The target is large ribosomal subunit protein uL30 from Mycobacterium kansasii.

Target sequence: MSQLRITQVRSTIGARWKQRESLRTLGLRRIRHSVVREDNPQTRGLIAVVRHLVEVESTSVAATGGKTK

Starting binder sequence: QSRREFLREVFEEVKKLPKGSEEGYDLLEELLENKRKEFKRKFGLSRKVAVKIFSALHEKFEEVMEDESLPFSEKLFEKLVSASERIIKNN

Predicted starting complex, target first:
């Protein structure tokens, strides 16, 4: 079971409504911030809409989501 | 009103936004999107050029608003004006 770390790296200025909605559904609200989502067709579809605004990393480890320490 | 004066007004409005909160970042995005449309129309720019300028502004302002050690300085303002003018001249 794999997950994706999706980071918003570009501004939303000038983005179409569908692109803004896709980012919102992914949970991305600020430049340089990331979310971790399950790798499935719905998530990949959302990413495709905003591919130019995000960077995506595959991960097989769900643990370390910024909790410890 | 010159492009520089327009950008000064934007800069001063951004300085007034709440810092360190999600509301501040939402307000910034809304402010810049509205100002982008006004800037495009007032100065006869293409949508692509106006978007490129205001995307660059958005990235820099979020950076400065997130890091309290980075001031809204005149040096920052001059950098933003210079970047805007470079984008216009190269497009």
């Amino acid at each position: 079971m794999s997950q994706l770390r999706i980071t918003q790296v570009r501004s939303t200025i000038g983005a179409r409504w569908k692109q803004r909605e896709s980012l919102r559904t992914l949970g991305l609200r600020r430049i340089r911030h990331s979310v971790v989502r399950e790798d499935n067709p719905q998530t990949r579809g959302l990413i495709a809409v905003v591919r130019h605004l995000v960077e995506v990393e595959s991960t097989s480890v769900a643990a370390t989501g910024g909790k410890t320490k | 009103q010159s492009r520089r004066e327009f950008l000064r007004e934007v800069f001063e409005e951004v300085k007034k936004l709440p810092k360190g909160s999600e509301e501040g970042y939402d307000l910034l995005e809304e402010l810049l999107e509205n100002k982008r449309k006004e800037f495009k129309r007032k100065f006869g720019l293409s949508r692509k050029v106006a978007v490129k300028i205001f995307s660059a502004l958005h990235e820099k302002f979020e950076e400065v608003m997130e890091d309290e050690s980075l001031p809204f300085s005149e040096k920052l303002f001059e950098k933003l004006v210079s970047a805007s003018e470079r984008i216009i001249k190269n497009n």

All structures and effects on binding described here come from computation, not from measurement.

## Variant 1: E22W

E22W is a far poorer predicted binder than the starting design, which remains the reference. In the reference, E22 on binder helix 2 forms a salt bridge with target R30. Tryptophan replaces that charge with a bulky ring, and the variant cannot be placed reliably on the target, so the cause is uncertain.

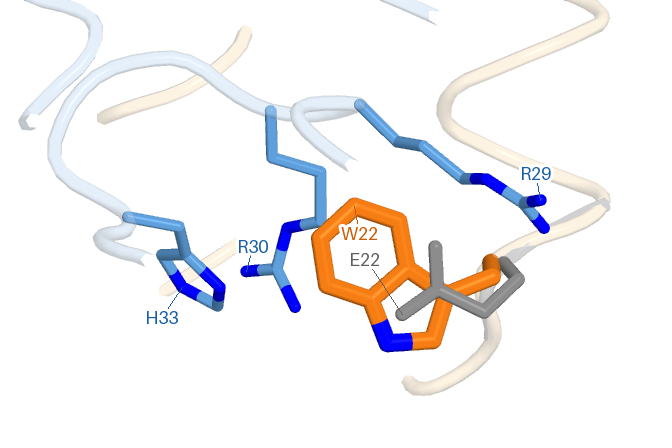
E22W, overlaid on the earlier design's pose, with the old side chain gray, the new one orange and target R29, R30 and H33 blue. Dashes in these pictures mark polar contacts in a single prediction; some don't hold up in repeat predictions, and the text doesn't count them.

## Variant 2: R47V

R47V leaves predicted binding about the same and is not kept. R47, on binder helix 3, rests against target G14 and hydrogen-bonds to its backbone. Valine makes no lasting contact, which suggests that these interactions contribute little.

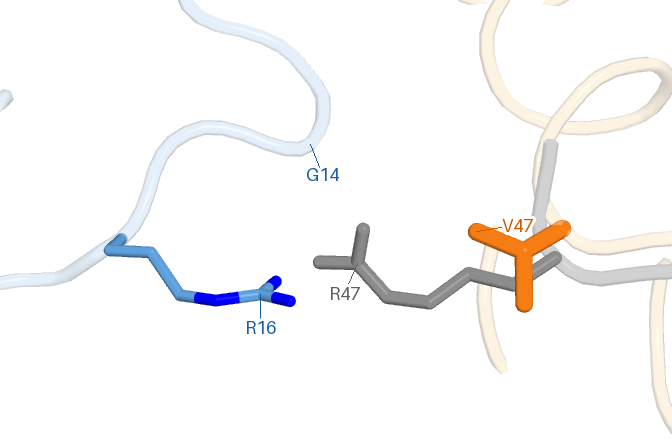
R47V with target G14 and R16.

## Variant 3: H58T

H58T gives a much poorer predicted binder and is discarded. H58, on binder helix 3, hydrogen-bonds to target S11 and nestles against S11, I13 and I31. No dependable binding arrangement emerges with threonine, whose short side chain probably cannot span these residues.

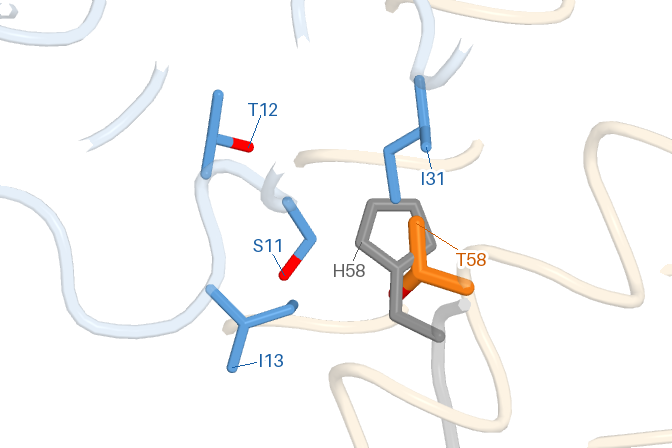
H58T with target S11, T12, I13 and I31.

## Variant 4: H58L

With H58L, the design is a poorer predicted binder, so histidine stays. Leucine might seem suited to target I13 and I31, but it cannot hydrogen-bond to S11, and the modelled complex is uncertain. Hydrophobicity alone appears insufficient here.

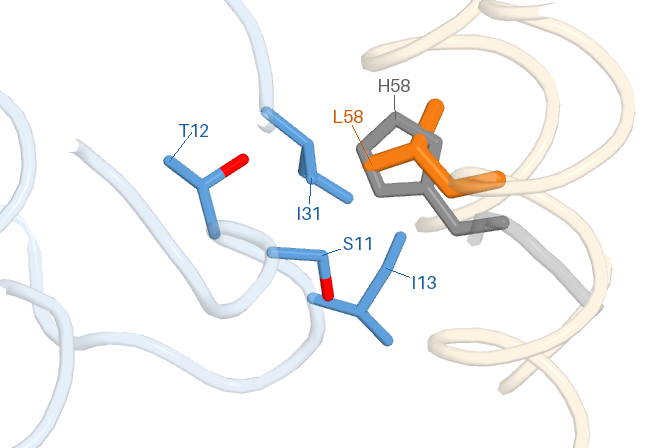
H58L with target S11, T12, I13 and I31.

## Variant 5: E33W/V51Q

E33W/V51Q is a far poorer predicted binder and is dropped. In the reference, E33 on helix 2 hydrogen-bonds to the backbone of target G14 and pairs with target R20, while V51 on helix 3 lies against G14. The variant has no reliable placement. Lost charge, added bulk or a polar group replacing valine could each be responsible, and the paired edits cannot be separated.

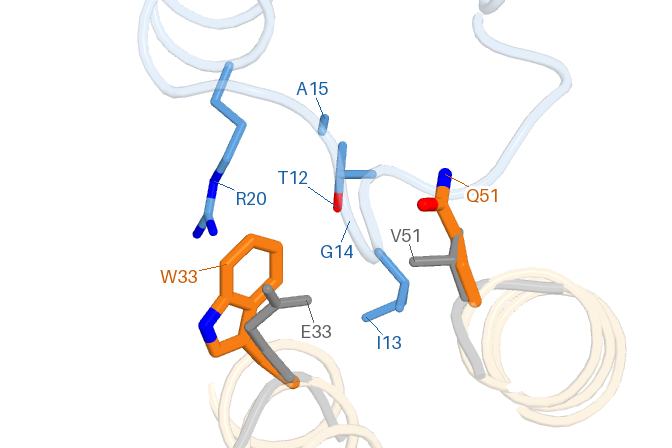
E33W/V51Q with target T12, I13, G14, A15 and R20.

## Variant 6: E22Q

E22Q makes a better predicted binder and becomes the reference. The salt bridge to target R30 gives way to contact with target R29 and a hydrogen bond to its backbone. Glutamine is close to glutamate in size, but its neutral amide can donate hydrogen bonds as well as accept them, which may suit this loop. Loss of charge alone is therefore unlikely to explain E22W.

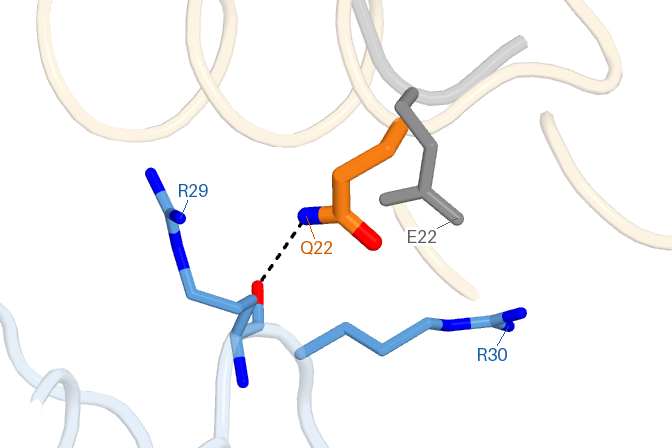
E22Q with target R29 and R30.

## Variant 7: S55W

S55W yields a poorer predicted binder and is set aside. S55, on binder helix 3, only grazes target S11 and I13. Tryptophan contacts both, reaches target R10 and hydrogen-bonds to the I13 backbone. Binder Q22 and L32 also gain contacts with target R30 and I13, respectively. These additions do not explain the decline, though the ring may crowd the loop.

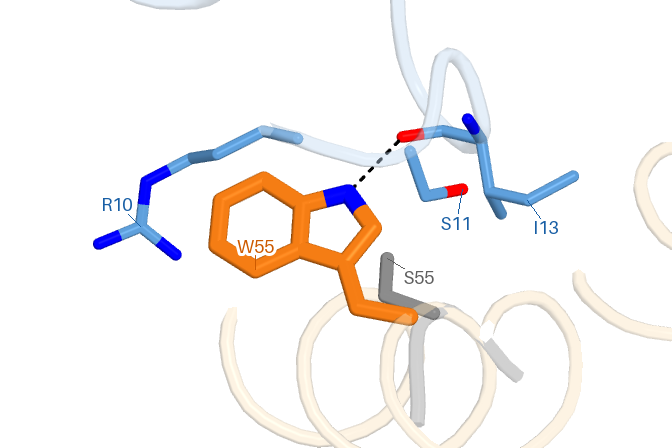
S55W with target R10, S11 and I13.

## Variant 8: E29Y

E29Y is a comparable predicted binder, and the reference stands. E29, on binder helix 2, hydrogen-bonds to target T12. Tyrosine instead lies against target T12, I13 and R20 and hydrogen-bonds to R20. Binder E33 gains contact with target I13 as R36 loses it, and binder E59 meets target S11. The exchanges appear to balance.

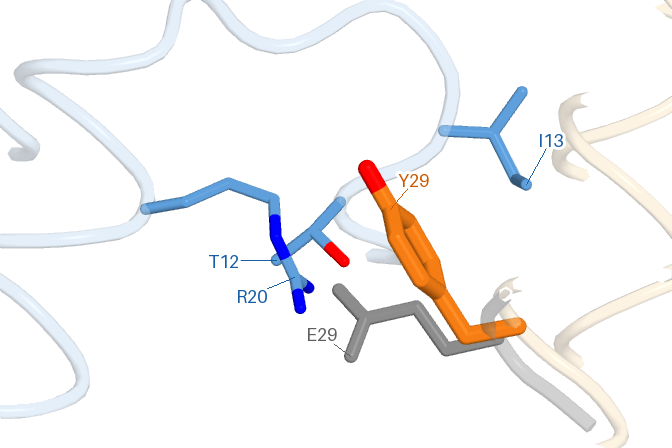
E29Y with target T12, I13 and R20.

## Variant 9: E62L

Predicted binding is essentially unchanged by E62L, which is not adopted. E62, on binder helix 3, contacts target R30 and I31 and hydrogen-bonds to the I31 backbone. Leucine preserves both contacts without the bond, suggesting that a nonpolar side chain suffices.

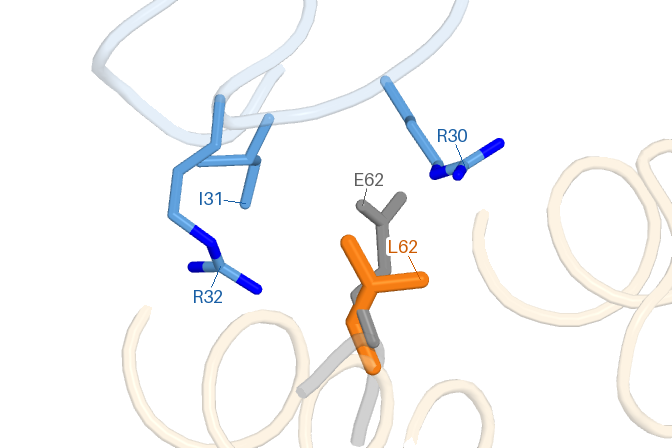
E62L with target R30, I31 and R32.

## Variant 10: R36Y/E66D

R36Y/E66D is neither a better nor a poorer predicted binder, and the reference is retained. On binder helix 2, R36 touches target I13, whereas tyrosine covers G14 too. On helix 3, the shorter D66 keeps the salt bridge to target R30 but loses the packing against it. Binder L32 gains contact with target I13, and binder E33 pairs with target R20. The edits may each be neutral, or they may cancel.

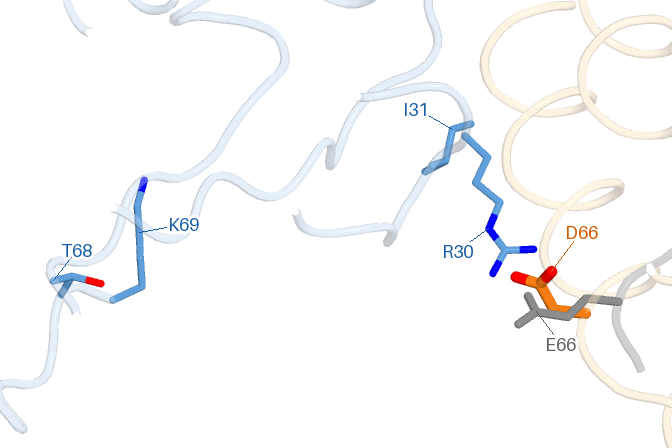
E66D with target R30, I31, T68 and K69.

## Variant 11: H58W/E66D

A far poorer predicted binder results from H58W/E66D, and both edits are discarded. The reference holds H58 against target S11, I13 and I31, and E66 against target R30, but the variant finds no convincing fit. H58W is the likelier cause, since E66D is tolerated alongside R36Y and both other replacements of H58 fare badly.

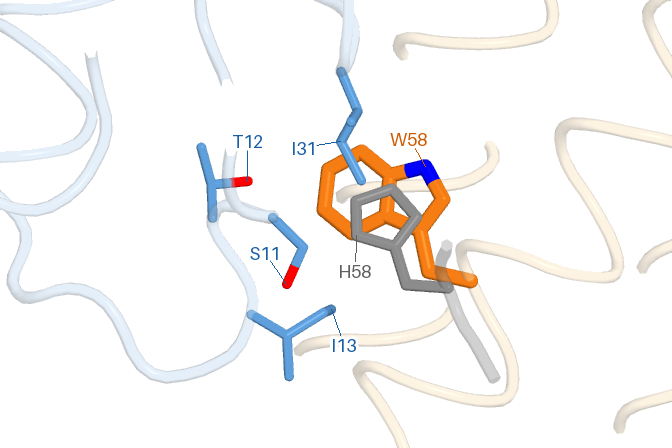
H58W with target S11, T12, I13 and I31.

## Variant 12: S55H/E66D

S55H/E66D is a poorer predicted binder and is not carried forward. Where serine scarcely reaches target S11 and I13, histidine presses against both and hydrogen-bonds to the I13 backbone. Binder L32 also meets I13, while D66 keeps only the salt bridge to target R30. The resemblance to S55W points toward bulk at position 55, although neither edit is isolated.

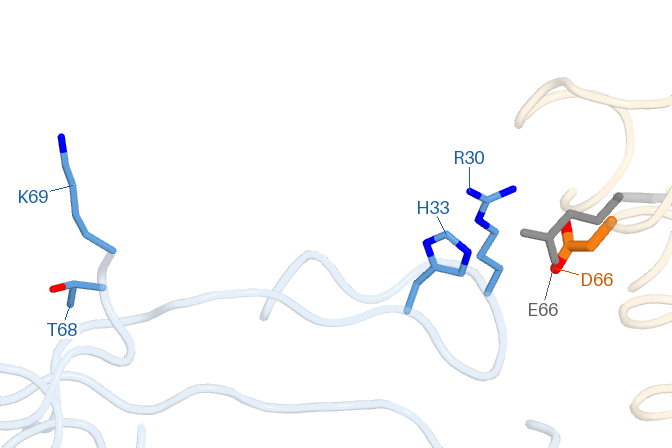
E66D with target R30, H33, T68 and K69.

## Variant 13: A83V

A83V produces a similar predicted binder and is left out. Neither alanine nor valine at this position on binder helix 4 makes persistent contact with the target, consistent with the lack of effect.

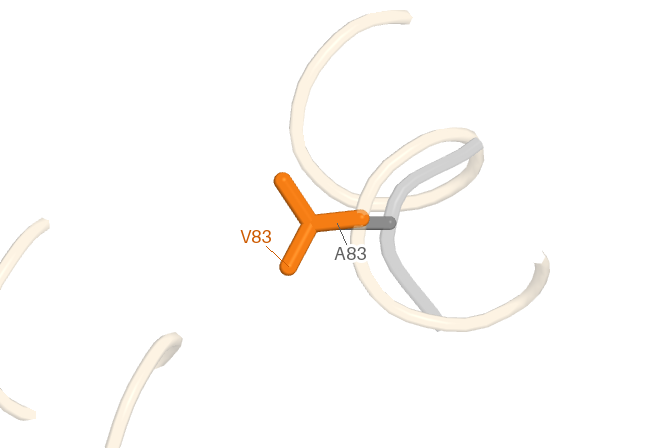
A83V, with no target residue near enough to draw.

## Variant 14: E62V

With E62V, the design is a better predicted binder, and the reference becomes E22Q/E62V. Valine keeps the contact with target I31 but gives up the backbone hydrogen bond and the contact with target R30. Binder E33 now touches target I13 and pairs with R20, binder E59 reaches target R10, and binder R36 loses its packing against I13. Because leucine brings no gain, valine's compact, branched shape probably matters, perhaps by letting neighbouring contacts settle.

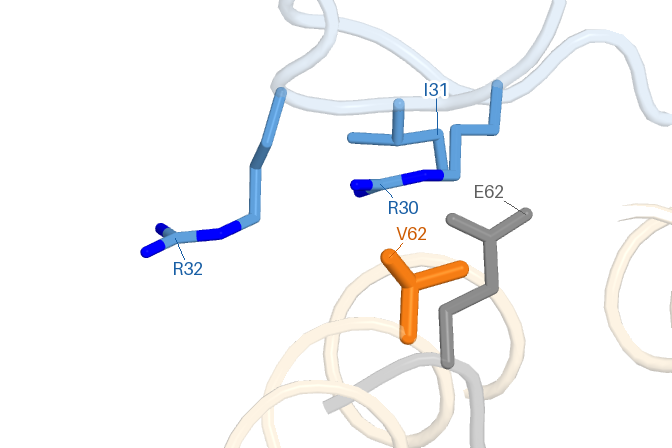
E62V with target R30, I31 and R32.

## Variant 15: R36Y/S55G

R36Y/S55G is a better predicted binder, and both edits join the reference. Binder R36 only brushes target I13 and G14, whereas the tyrosine ring lies against both. Binder L32 gains contact with I13 as E33 loses it. G55, like serine, hardly meets target S11 and I13. Tyrosine may cover the loop while glycine leaves it room, but this variant cannot apportion the gain.

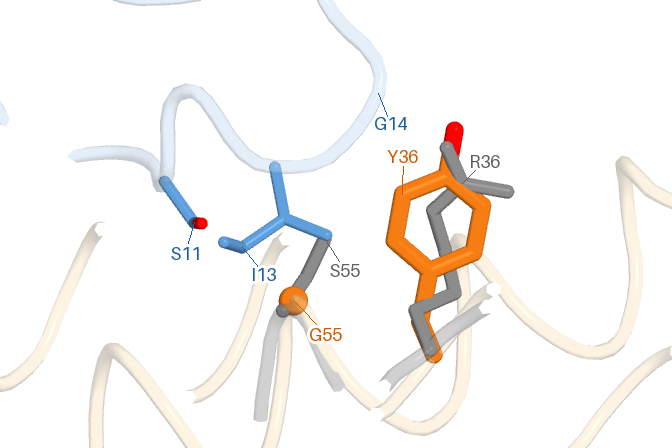
R36Y/S55G with target S11, I13 and G14.

## Variant 16: E59D

E59D makes a poorer predicted binder, so glutamate stays. E59, on binder helix 3, contacts target R10, S11 and I31, with a salt bridge to R10 and a hydrogen bond to the S11 backbone. Aspartate keeps I31 but turns to target R32 for a salt bridge and a backbone hydrogen bond. Binder V62 and E66 lose packing against target I31 and R32, respectively, though E66 gains a hydrogen bond to target H33. Since the charge is unchanged, reach seems to be what matters.

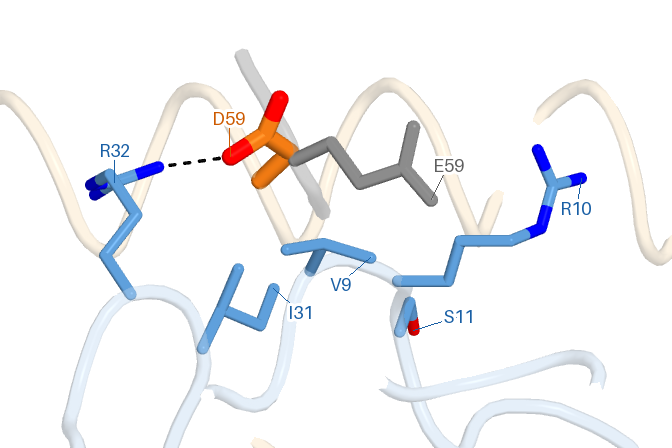
E59D with target V9, R10, S11, I31 and R32.

## Variant 17: Y36L

Y36L is a poorer predicted binder and is rejected. Tyrosine covers target I13 and G14, while leucine merely skims I13. Binder L32 also loses its contact with I13 as E33 regains one. This single edit supports a role for tyrosine, whose broad ring plausibly fits over the backbone exposed at G14.

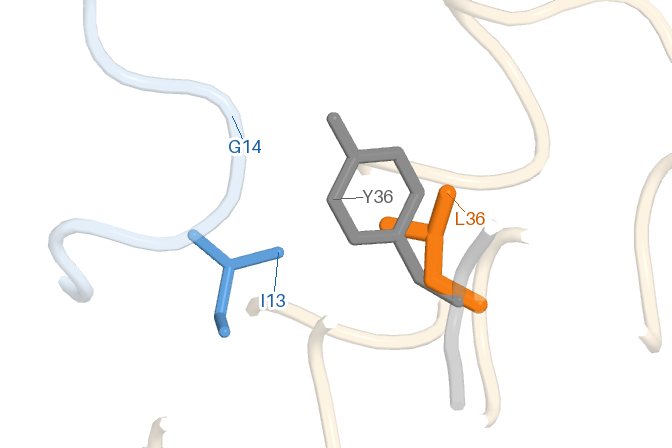
Y36L with target I13 and G14.

## Variant 18: G55L

G55L gives a far poorer predicted binder, and glycine is retained. Leucine makes fuller contact with target S11 and I13, but binder V51 loses target G14, and binder E59 loses both its packing and its salt bridge with target R10. A large side chain here may hold helix 3 away from more useful contacts.

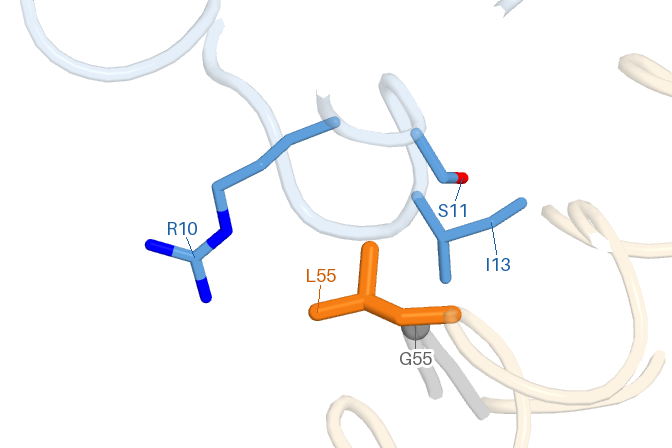
G55L with target R10, S11 and I13.

## What the target favors

The best design is variant 15, which carries E22Q/R36Y/S55G/E62V and is a far better predicted binder than the start, with a confidently modelled interface.

Final binder sequence: QSRREFLREVFEEVKKLPKGSQEGYDLLEELLENKYKEFKRKFGLSRKVAVKIFGALHEKFVEVMEDESLPFSEKLFEKLVSASERIIKNN

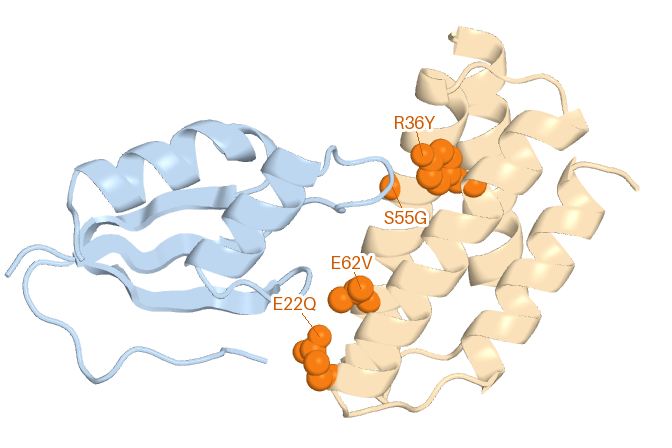
The final complex, with the target pale blue, the binder pale orange and side chains that differ from the start as orange spheres.

The predictions favor a binder whose helices 2 and 3 fit two target stretches, R10 to G14 and R29 to R32. Between these, they favor histidine at binder position 58 and the full reach of glutamate at 59. They also prefer a neutral amide at 22 beside target R29, tyrosine at 36 over target I13 and G14, and compact valine at 62 against target I31 and R32.

In the final model, acidic binder residues meet the target's arginines: D26 pairs with R29, E29 and E33 with R20, and E66 with R30 and R32. Binder Y25, L32 and V51 add packing against target R30, I13 and G14, respectively. Not every contact appears essential, since binder E29 and R47 each tolerate the replacement tried.

The predictions disfavor replacing binder H58, shortening E59, putting tryptophan at 22 or leucine at 36, and combining E33W with V51Q. They favor keeping binder position 55 as small as glycine or serine: every variant with a larger residue there touches the target more at that position, yet is a poorer predicted binder.